The target is a DUF4031 domain-containing protein from Pseudomonadota.

Target sequence: MTVYVDNEQIQWRGKLWCHMVADTLPELHEFAQKLGLRRSWFQDHGQYWHYDITVSKRNMALALGAVPGDKRTIVTCAKKLKEEN

Starting minibinder sequence: SSAERVLRYAKWLVYILSALEEGGSRRTRRLVRKAKARIRAKARRPGTTLKELDALFMRHLAVINEAQAEDEAASGPPQ

Here is the predicted structure of the unmutated complex.
Amino acid sequence: MTVYVDNEQIQWRGKLWCHMVADTLPELHEFAQKLGLRRSWFQDHGQYWHYDITVSKRNMALALGAVPGDKRTIVTCAKKLKEEN
Amino acid sequence: SSAERVLRYAKWLVYILSALEEGGSRRTRRLVRKAKARIRAKARRPGTTLKELDALFMRHLAVINEAQAEDEAASGPPQ
């Protein structure tokens, strides 16, 4: 099981946001639950599924074993999550 | 709000397009930059839906994928 987080830090509504994906959807949702993420941060519109997470949650994710991922890794995983679910 | 969701989705679509730009040919990079501009502009128009923005993205993605396939067919291994 591998969870990937980027460090994009997109400004939105007064916070900085990054993306989180995983190898499978069950792994992604289970890890998100451990982080206390809101379900509404899961983005399942279109063909590239992911969570939006704040920088604070990214820090927690890394402490819990998430791996830094580059844009290509994030996009590849996001596409695969849609394709396999 | 709906408008806020559209703007947030546009940022994600631009992120995806940026990943495609990495290591691309000059033609591919130009097509990606055009796509980003069109996505940003569409997202700012009042009344734009997530579905409309996604459809525009998919049209640009198809063009970019075609260009990449043509580049691969026309050349040998990358330098």

Every structure and every effect on binding described here is a computational prediction, not a measurement.

## Round 1: E4K and D54P

If the binder were built with the swaps E4K and D54P, would it be expected to outdo the starting design, our first reference? Probably not; it is predicted to fall far short.

In the reference, Glu4 in the binder's first helix rests against the target's Trp12, while Asp54 in its third helix grazes the target's Gly46. The variant cannot be placed reliably on the target. Proline may disrupt the third helix, and lysine reverses a charge at the interface, but either could be responsible.

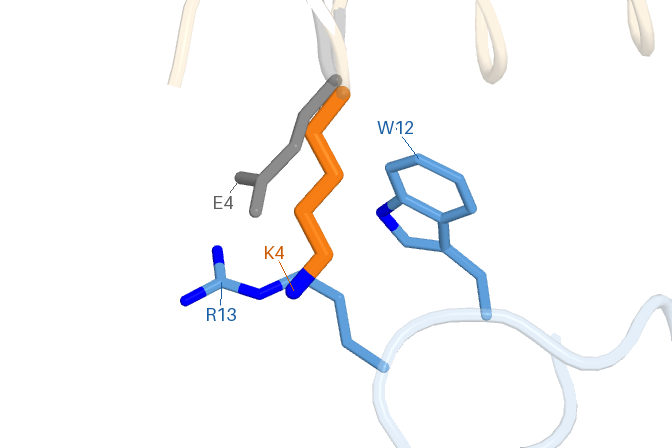
E4K near the target's Trp12 and Arg13, overlaid on the reference pose, with the old side chain gray, the new one orange and target residues blue. Each close-up shows one of several predicted models, with close polar atoms joined by dashes; the text goes by what most predictions agree on, which may be fewer bonds.

## Round 2: E4R and L7F

Is predicted binding increased, decreased or unchanged by E4R with L7F? It is decreased.

The binder's Glu4 and Leu7, a helical turn apart, both lie against the target's Trp12. Their replacements are larger, and no dependable pose emerges. Crowding is one possible cause, and repulsion between the new arginine and the target's neighboring Arg13 is another.

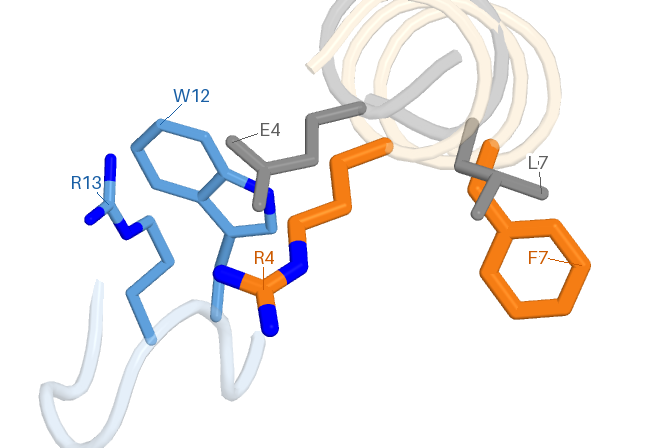
E4R and L7F beside the target's Trp12 and Arg13.

## Round 3: E4H and Y9I

Does the variant with E4H and Y9I show enhanced affinity in the prediction? No, it is greatly diminished.

Besides changing the binder's contact with the target's Trp12, this pair removes the Tyr9 ring that leans on the target's His45. A shorter, branched isoleucine may not replace that surface, though the variant's position is too uncertain to tell. The starting design remains the reference.

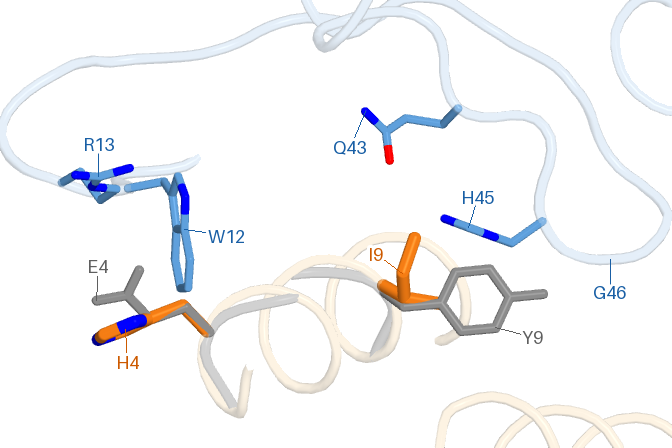
Y9I and E4H, overlaid on the reference pose, with the target's Trp12, Arg13, Gln43, His45 and Gly46.

## Round 4: E22V and D54K

Do E22V and D54K reduce the binder's predicted affinity? Yes, they reduce it.

The binder's Glu22, in the loop after the first helix, only brushes the target's Lys71 and Arg72, and Asp54 is just as peripheral. Such faint contacts do not explain the loss, and the variant has no trustworthy pose. Removing an acid near two basic residues might cost some attraction.

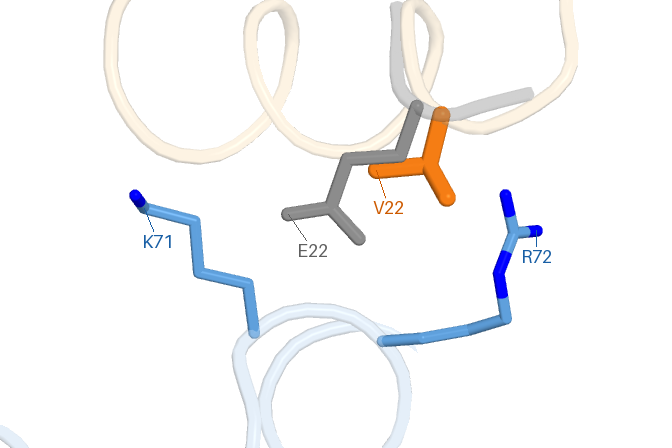
E22V, overlaid on the reference pose, near the target's Lys71 and Arg72.

## Round 5: R5Y and Y15E

Are R5Y and Y15E expected to strengthen or weaken the complex? They are predicted to weaken it sharply.

The binder's Arg5 has no lasting contact with the target. Its Tyr15, however, hydrogen-bonds to the target's Asp6 and nestles among Asp6, Glu8, His19, Lys71, Ile74 and Val75. With no settled pose for the variant, Y15E is the likelier suspect, since it trades that ring for a negative charge beside two acids.

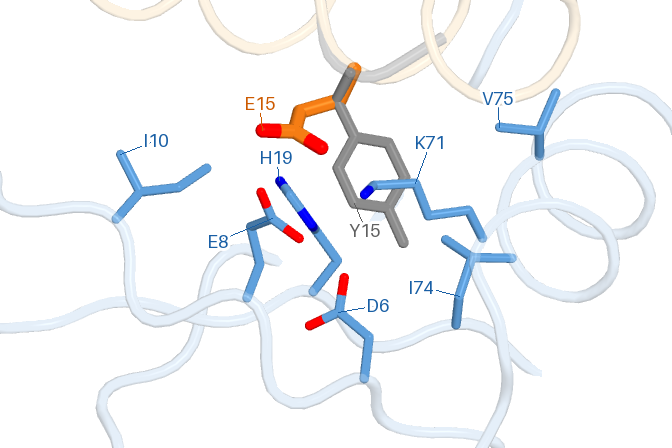
Y15E, overlaid on the reference pose, among the target's Asp6, Glu8, Ile10, His19, Lys71, Ile74 and Val75.

## Round 6: Y15D

Does Y15D alone compromise predicted binding? Yes, severely.

Here a single change to the binder is enough to leave its placement unresolved. Aspartate is probably too short to cover the target's Ile74 and Val75 as tyrosine does, and its charge is poorly suited to Asp6 and Glu8. This supports the suspicion about position 15, and the reference stands.

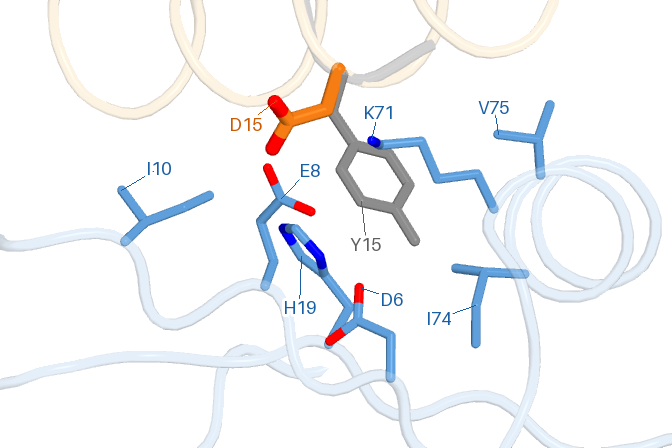
Y15D, overlaid on the reference pose, among the target's Asp6, Glu8, Ile10, His19, Lys71, Ile74 and Val75.

## Round 7: E4D and L7I

Would a binder carrying E4D and L7I be expected to beat the reference? Most likely, yes.

Where the binder's Glu4 merely rests on the target's Trp12, Asp4 keeps that contact, adds a backbone hydrogen bond to it, and packs against the target's Arg13 with a salt bridge. The binder's Ile7 makes less contact with that tryptophan than leucine does. The new polar bonds suggest that aspartate drives the gain, though this round cannot separate the swaps. Both enter the new reference.

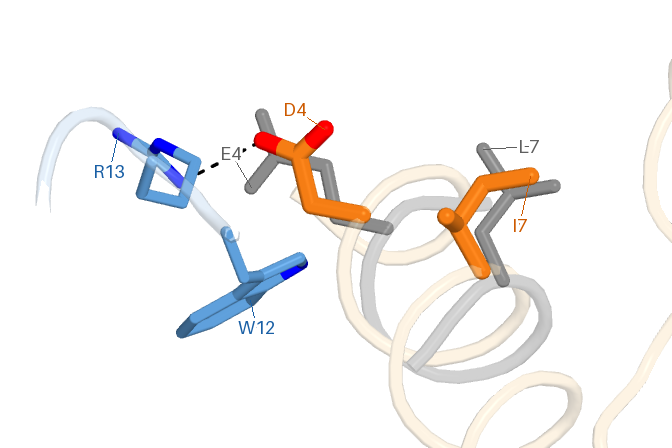
E4D and L7I beside the target's Trp12 and Arg13.

## Round 8: F57W

Does F57W leave predicted binding higher, lower or the same? Lower.

In the binder's third helix, tryptophan sits against the target's Tyr48 just as phenylalanine does, so the larger ring finds no new partner. Meanwhile the binder's Tyr9 loses a hydrogen bond that it makes in the reference to the backbone of the target's His45. The extra bulk may shift the fit around this target loop, and Phe57 stays.

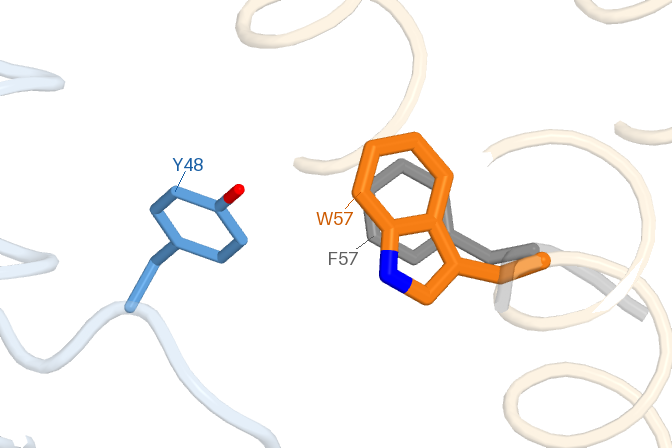
F57W next to the target's Tyr48.

## Round 9: R8Q and L61Y

Is modelled affinity enhanced by R8Q with L61Y? No, it drops steeply.

In the reference, the binder's Arg8 lies along the target's Trp12, hydrogen-bonds to Gln43 and forms a salt bridge with Asp52. Its Leu61 scarcely reaches the target's Tyr48. The variant yields no reliable arrangement. Glutamine may cover the tryptophan less well, or tyrosine may be too bulky at position 61, and the pair does not tell us which.

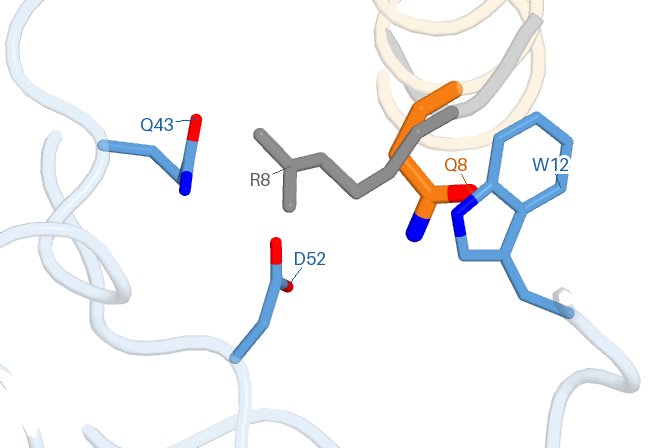
R8Q with the target's Trp12, Gln43 and Asp52.

## Round 10: K11T and E22Q

Is affinity predicted to fall with K11T and E22Q? Yes, it falls.

The binder's Lys11 packs against the target's Ile10 in the reference, presumably through its long hydrocarbon stem. Threonine is shorter and less at home in a helix, while E22Q removes the charge near the target's Lys71 and Arg72. Either could matter, and the variant's contacts cannot be read with confidence.

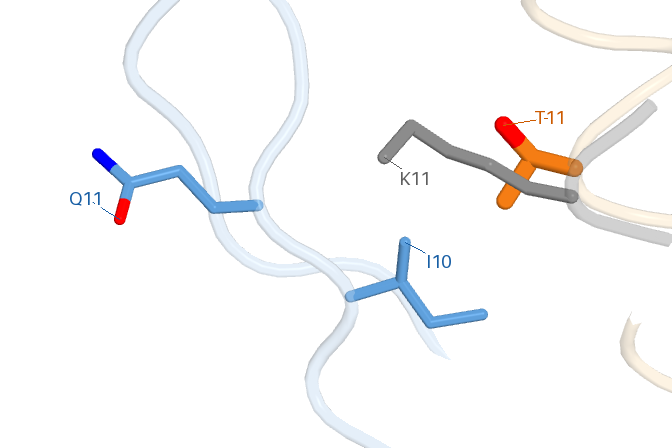
K11T near the target's Ile10 and Gln11.

## Round 11: S1G and I16V

Do S1G and I16V make the modelled complex stronger or weaker? They make it weaker.

Ser1, at the binder's tip, only skims the target's Arg13, whereas Ile16 fits against the target's Tyr48 and Val75. Valine is one carbon smaller and could leave a gap in that hydrophobic patch. This remains an inference, because the swaps come together and the variant's pose is uncertain.

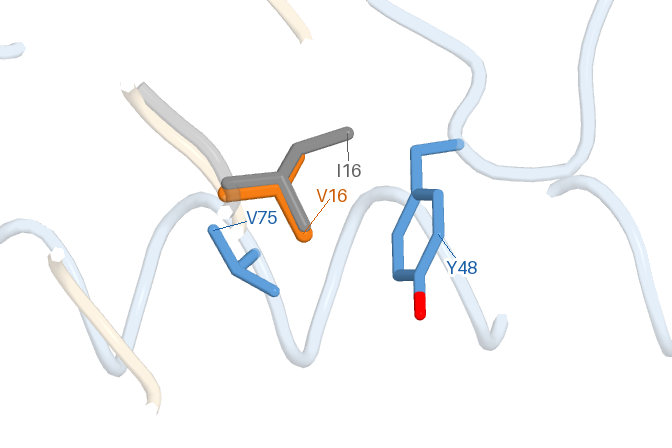
I16V with the target's Tyr48 and Val75.

## Round 12: Y15F and A19L

Is predicted binding compromised by Y15F and A19L? Yes, heavily.

Phenylalanine keeps the binder's ring at position 15 but lacks the hydroxyl that bonds to the target's Asp6. The binder's Ala19 sits against the target's Lys71 and Val75, with a backbone hydrogen bond to Arg72, and leucine may not fit there. No convincing pose is found to distinguish these explanations, and the round 7 design remains the reference.

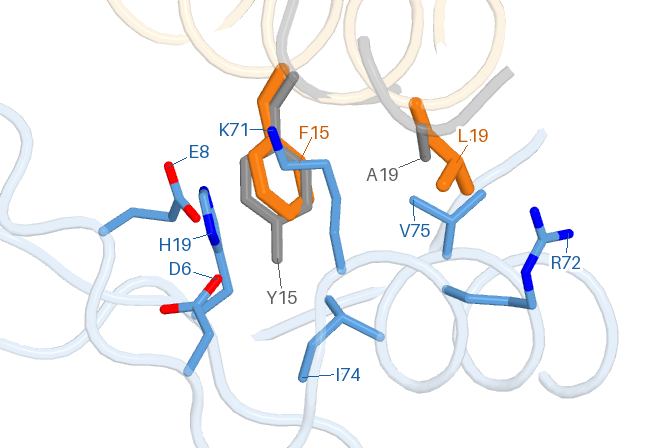
Y15F and A19L among the target's Asp6, Glu8, His19, Lys71, Arg72, Ile74 and Val75.

## Round 13: R8M

If the R8M variant were made, would it be expected to outbind the reference? Most likely yes, and by a wide margin.

The binder gives up Arg8's hydrogen bond to the target's Gln43 and its salt bridge with Asp52. In exchange, Met8 packs against the target's Trp12, Trp17 and Asp52. A flexible, nonpolar side chain appears to suit the two tryptophans, and covering them may be worth more than polar bonds that compete with water. The loss in round 9 is therefore unlikely to reflect a need for positive charge here. R8M joins the reference.

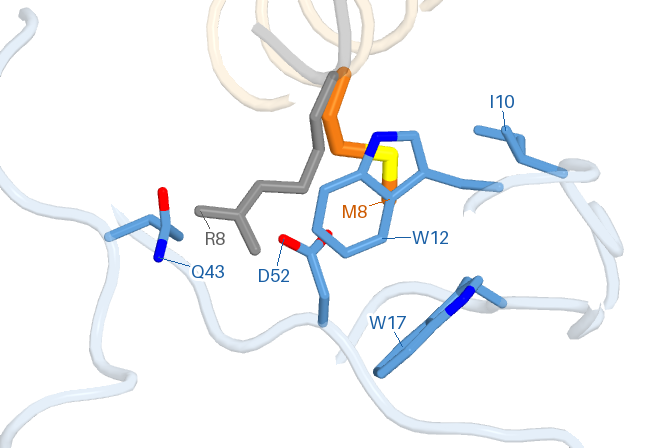
R8M among the target's Ile10, Trp12, Trp17, Gln43 and Asp52.

## Round 14: K51E and E66A

Do K51E and E66A increase, decrease or preserve predicted binding? They increase it.

Both lie in the binder's third helix, and neither original residue touches the target consistently. Glu51 now just reaches the target's His45, while Ala66 stays out of contact. These contacts do little to explain the gain, which might come from charge distribution or helix stability. Both swaps are carried forward.

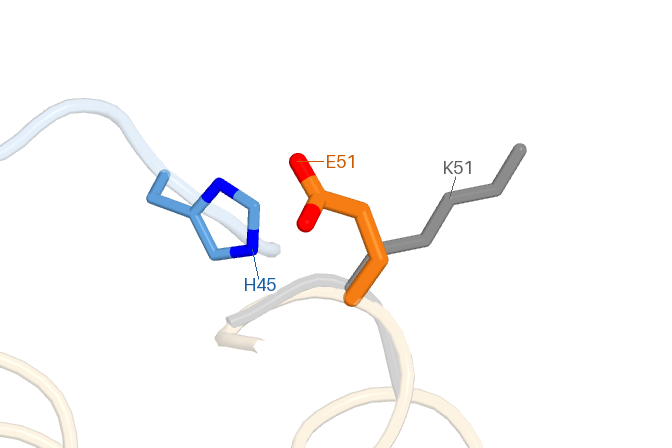
K51E near the target's His45.

## Round 15: D4E

Does D4E, which restores the starting residue, enhance computed affinity? No, it diminishes it greatly.

The binder's Glu4 keeps the salt bridge with the target's Arg13 but loses both the packing and the backbone hydrogen bond to the target's Trp12. Farther away, the binder's Glu22 loses a backbone hydrogen bond to the target's Arg72. With charge unchanged, this swap isolates side-chain length: the shorter acid seems to let the helix settle against the tryptophan. Asp4 stays.

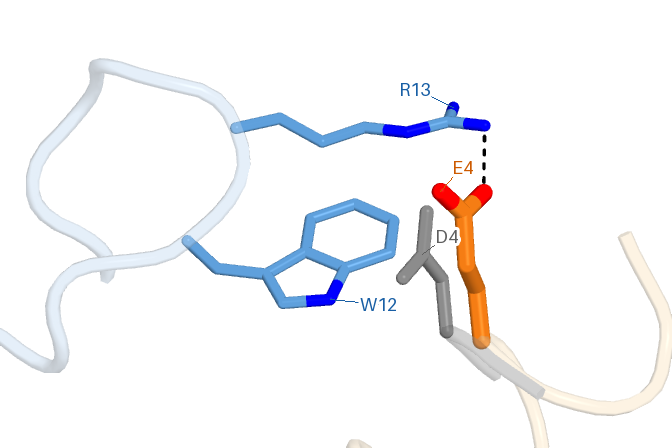
D4E beside the target's Trp12 and Arg13.

## Round 16: A19E

Does A19E lower the expected affinity? Yes, by a large amount.

The binder's Glu19 keeps alanine's contacts with the target's Lys71 and Val75, and adds packing on Arg72 and a hydrogen bond to its backbone. The binder's Leu50 also gains a backbone hydrogen bond to the target's His45, but its Glu22 loses the one to Arg72. The added contacts do not account for the decline. A larger, charged side chain may be costly beside the hydrophobic Val75, or may displace the binder's following loop.

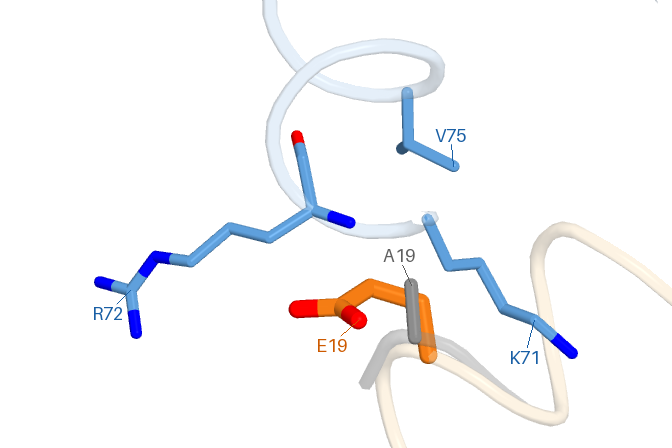
A19E with the target's Lys71, Arg72 and Val75.

## What the predictions favor

The best design is the reference from round 14, carrying E4D, L7I, R8M, K51E and E66A. It is predicted to bind far better than the start, with a confidently modelled interface.

Final sequence: SSADRVIMYAKWLVYILSALEEGGSRRTRRLVRKAKARIRAKARRPGTTLEELDALFMRHLAVINAAQAEDEAASGPPQ

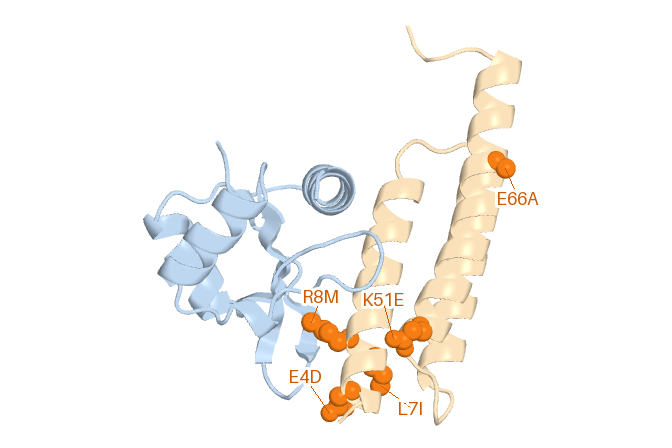
The whole final complex, with the target pale blue, the binder pale orange and side chains that differ from the start as orange spheres.

The binder's first helix carries most of the interface. The predictions favor a short acid at position 4, engaging the target's Trp12 and Arg13, and nonpolar methionine at position 8, against the target's Trp12 and Trp17. They also favor keeping Tyr15, with its ring by the target's Ile74 and Val75 and its hydroxyl at Asp6, and a small alanine at position 19.

The binder's own Trp12, never swapped, packs among the target's His19, Tyr48, His50, Ile74 and Ala78 and hydrogen-bonds to the Tyr48 backbone. The binder's Tyr9, Lys11, Ile16 and Glu22 also seem worth keeping, although they change only in paired swaps. From the third helix, the hydrophobic Leu50, Phe57 and Met58 cover the target's His45, Tyr48 and Gln47, respectively.

The clearest things to avoid in the binder, according to the predictions, are an acid at position 15 or 19, a longer acid at 4 and a larger ring at 57. Overall, they favor side chains whose size and shape fit the site over those that simply add polar bonds.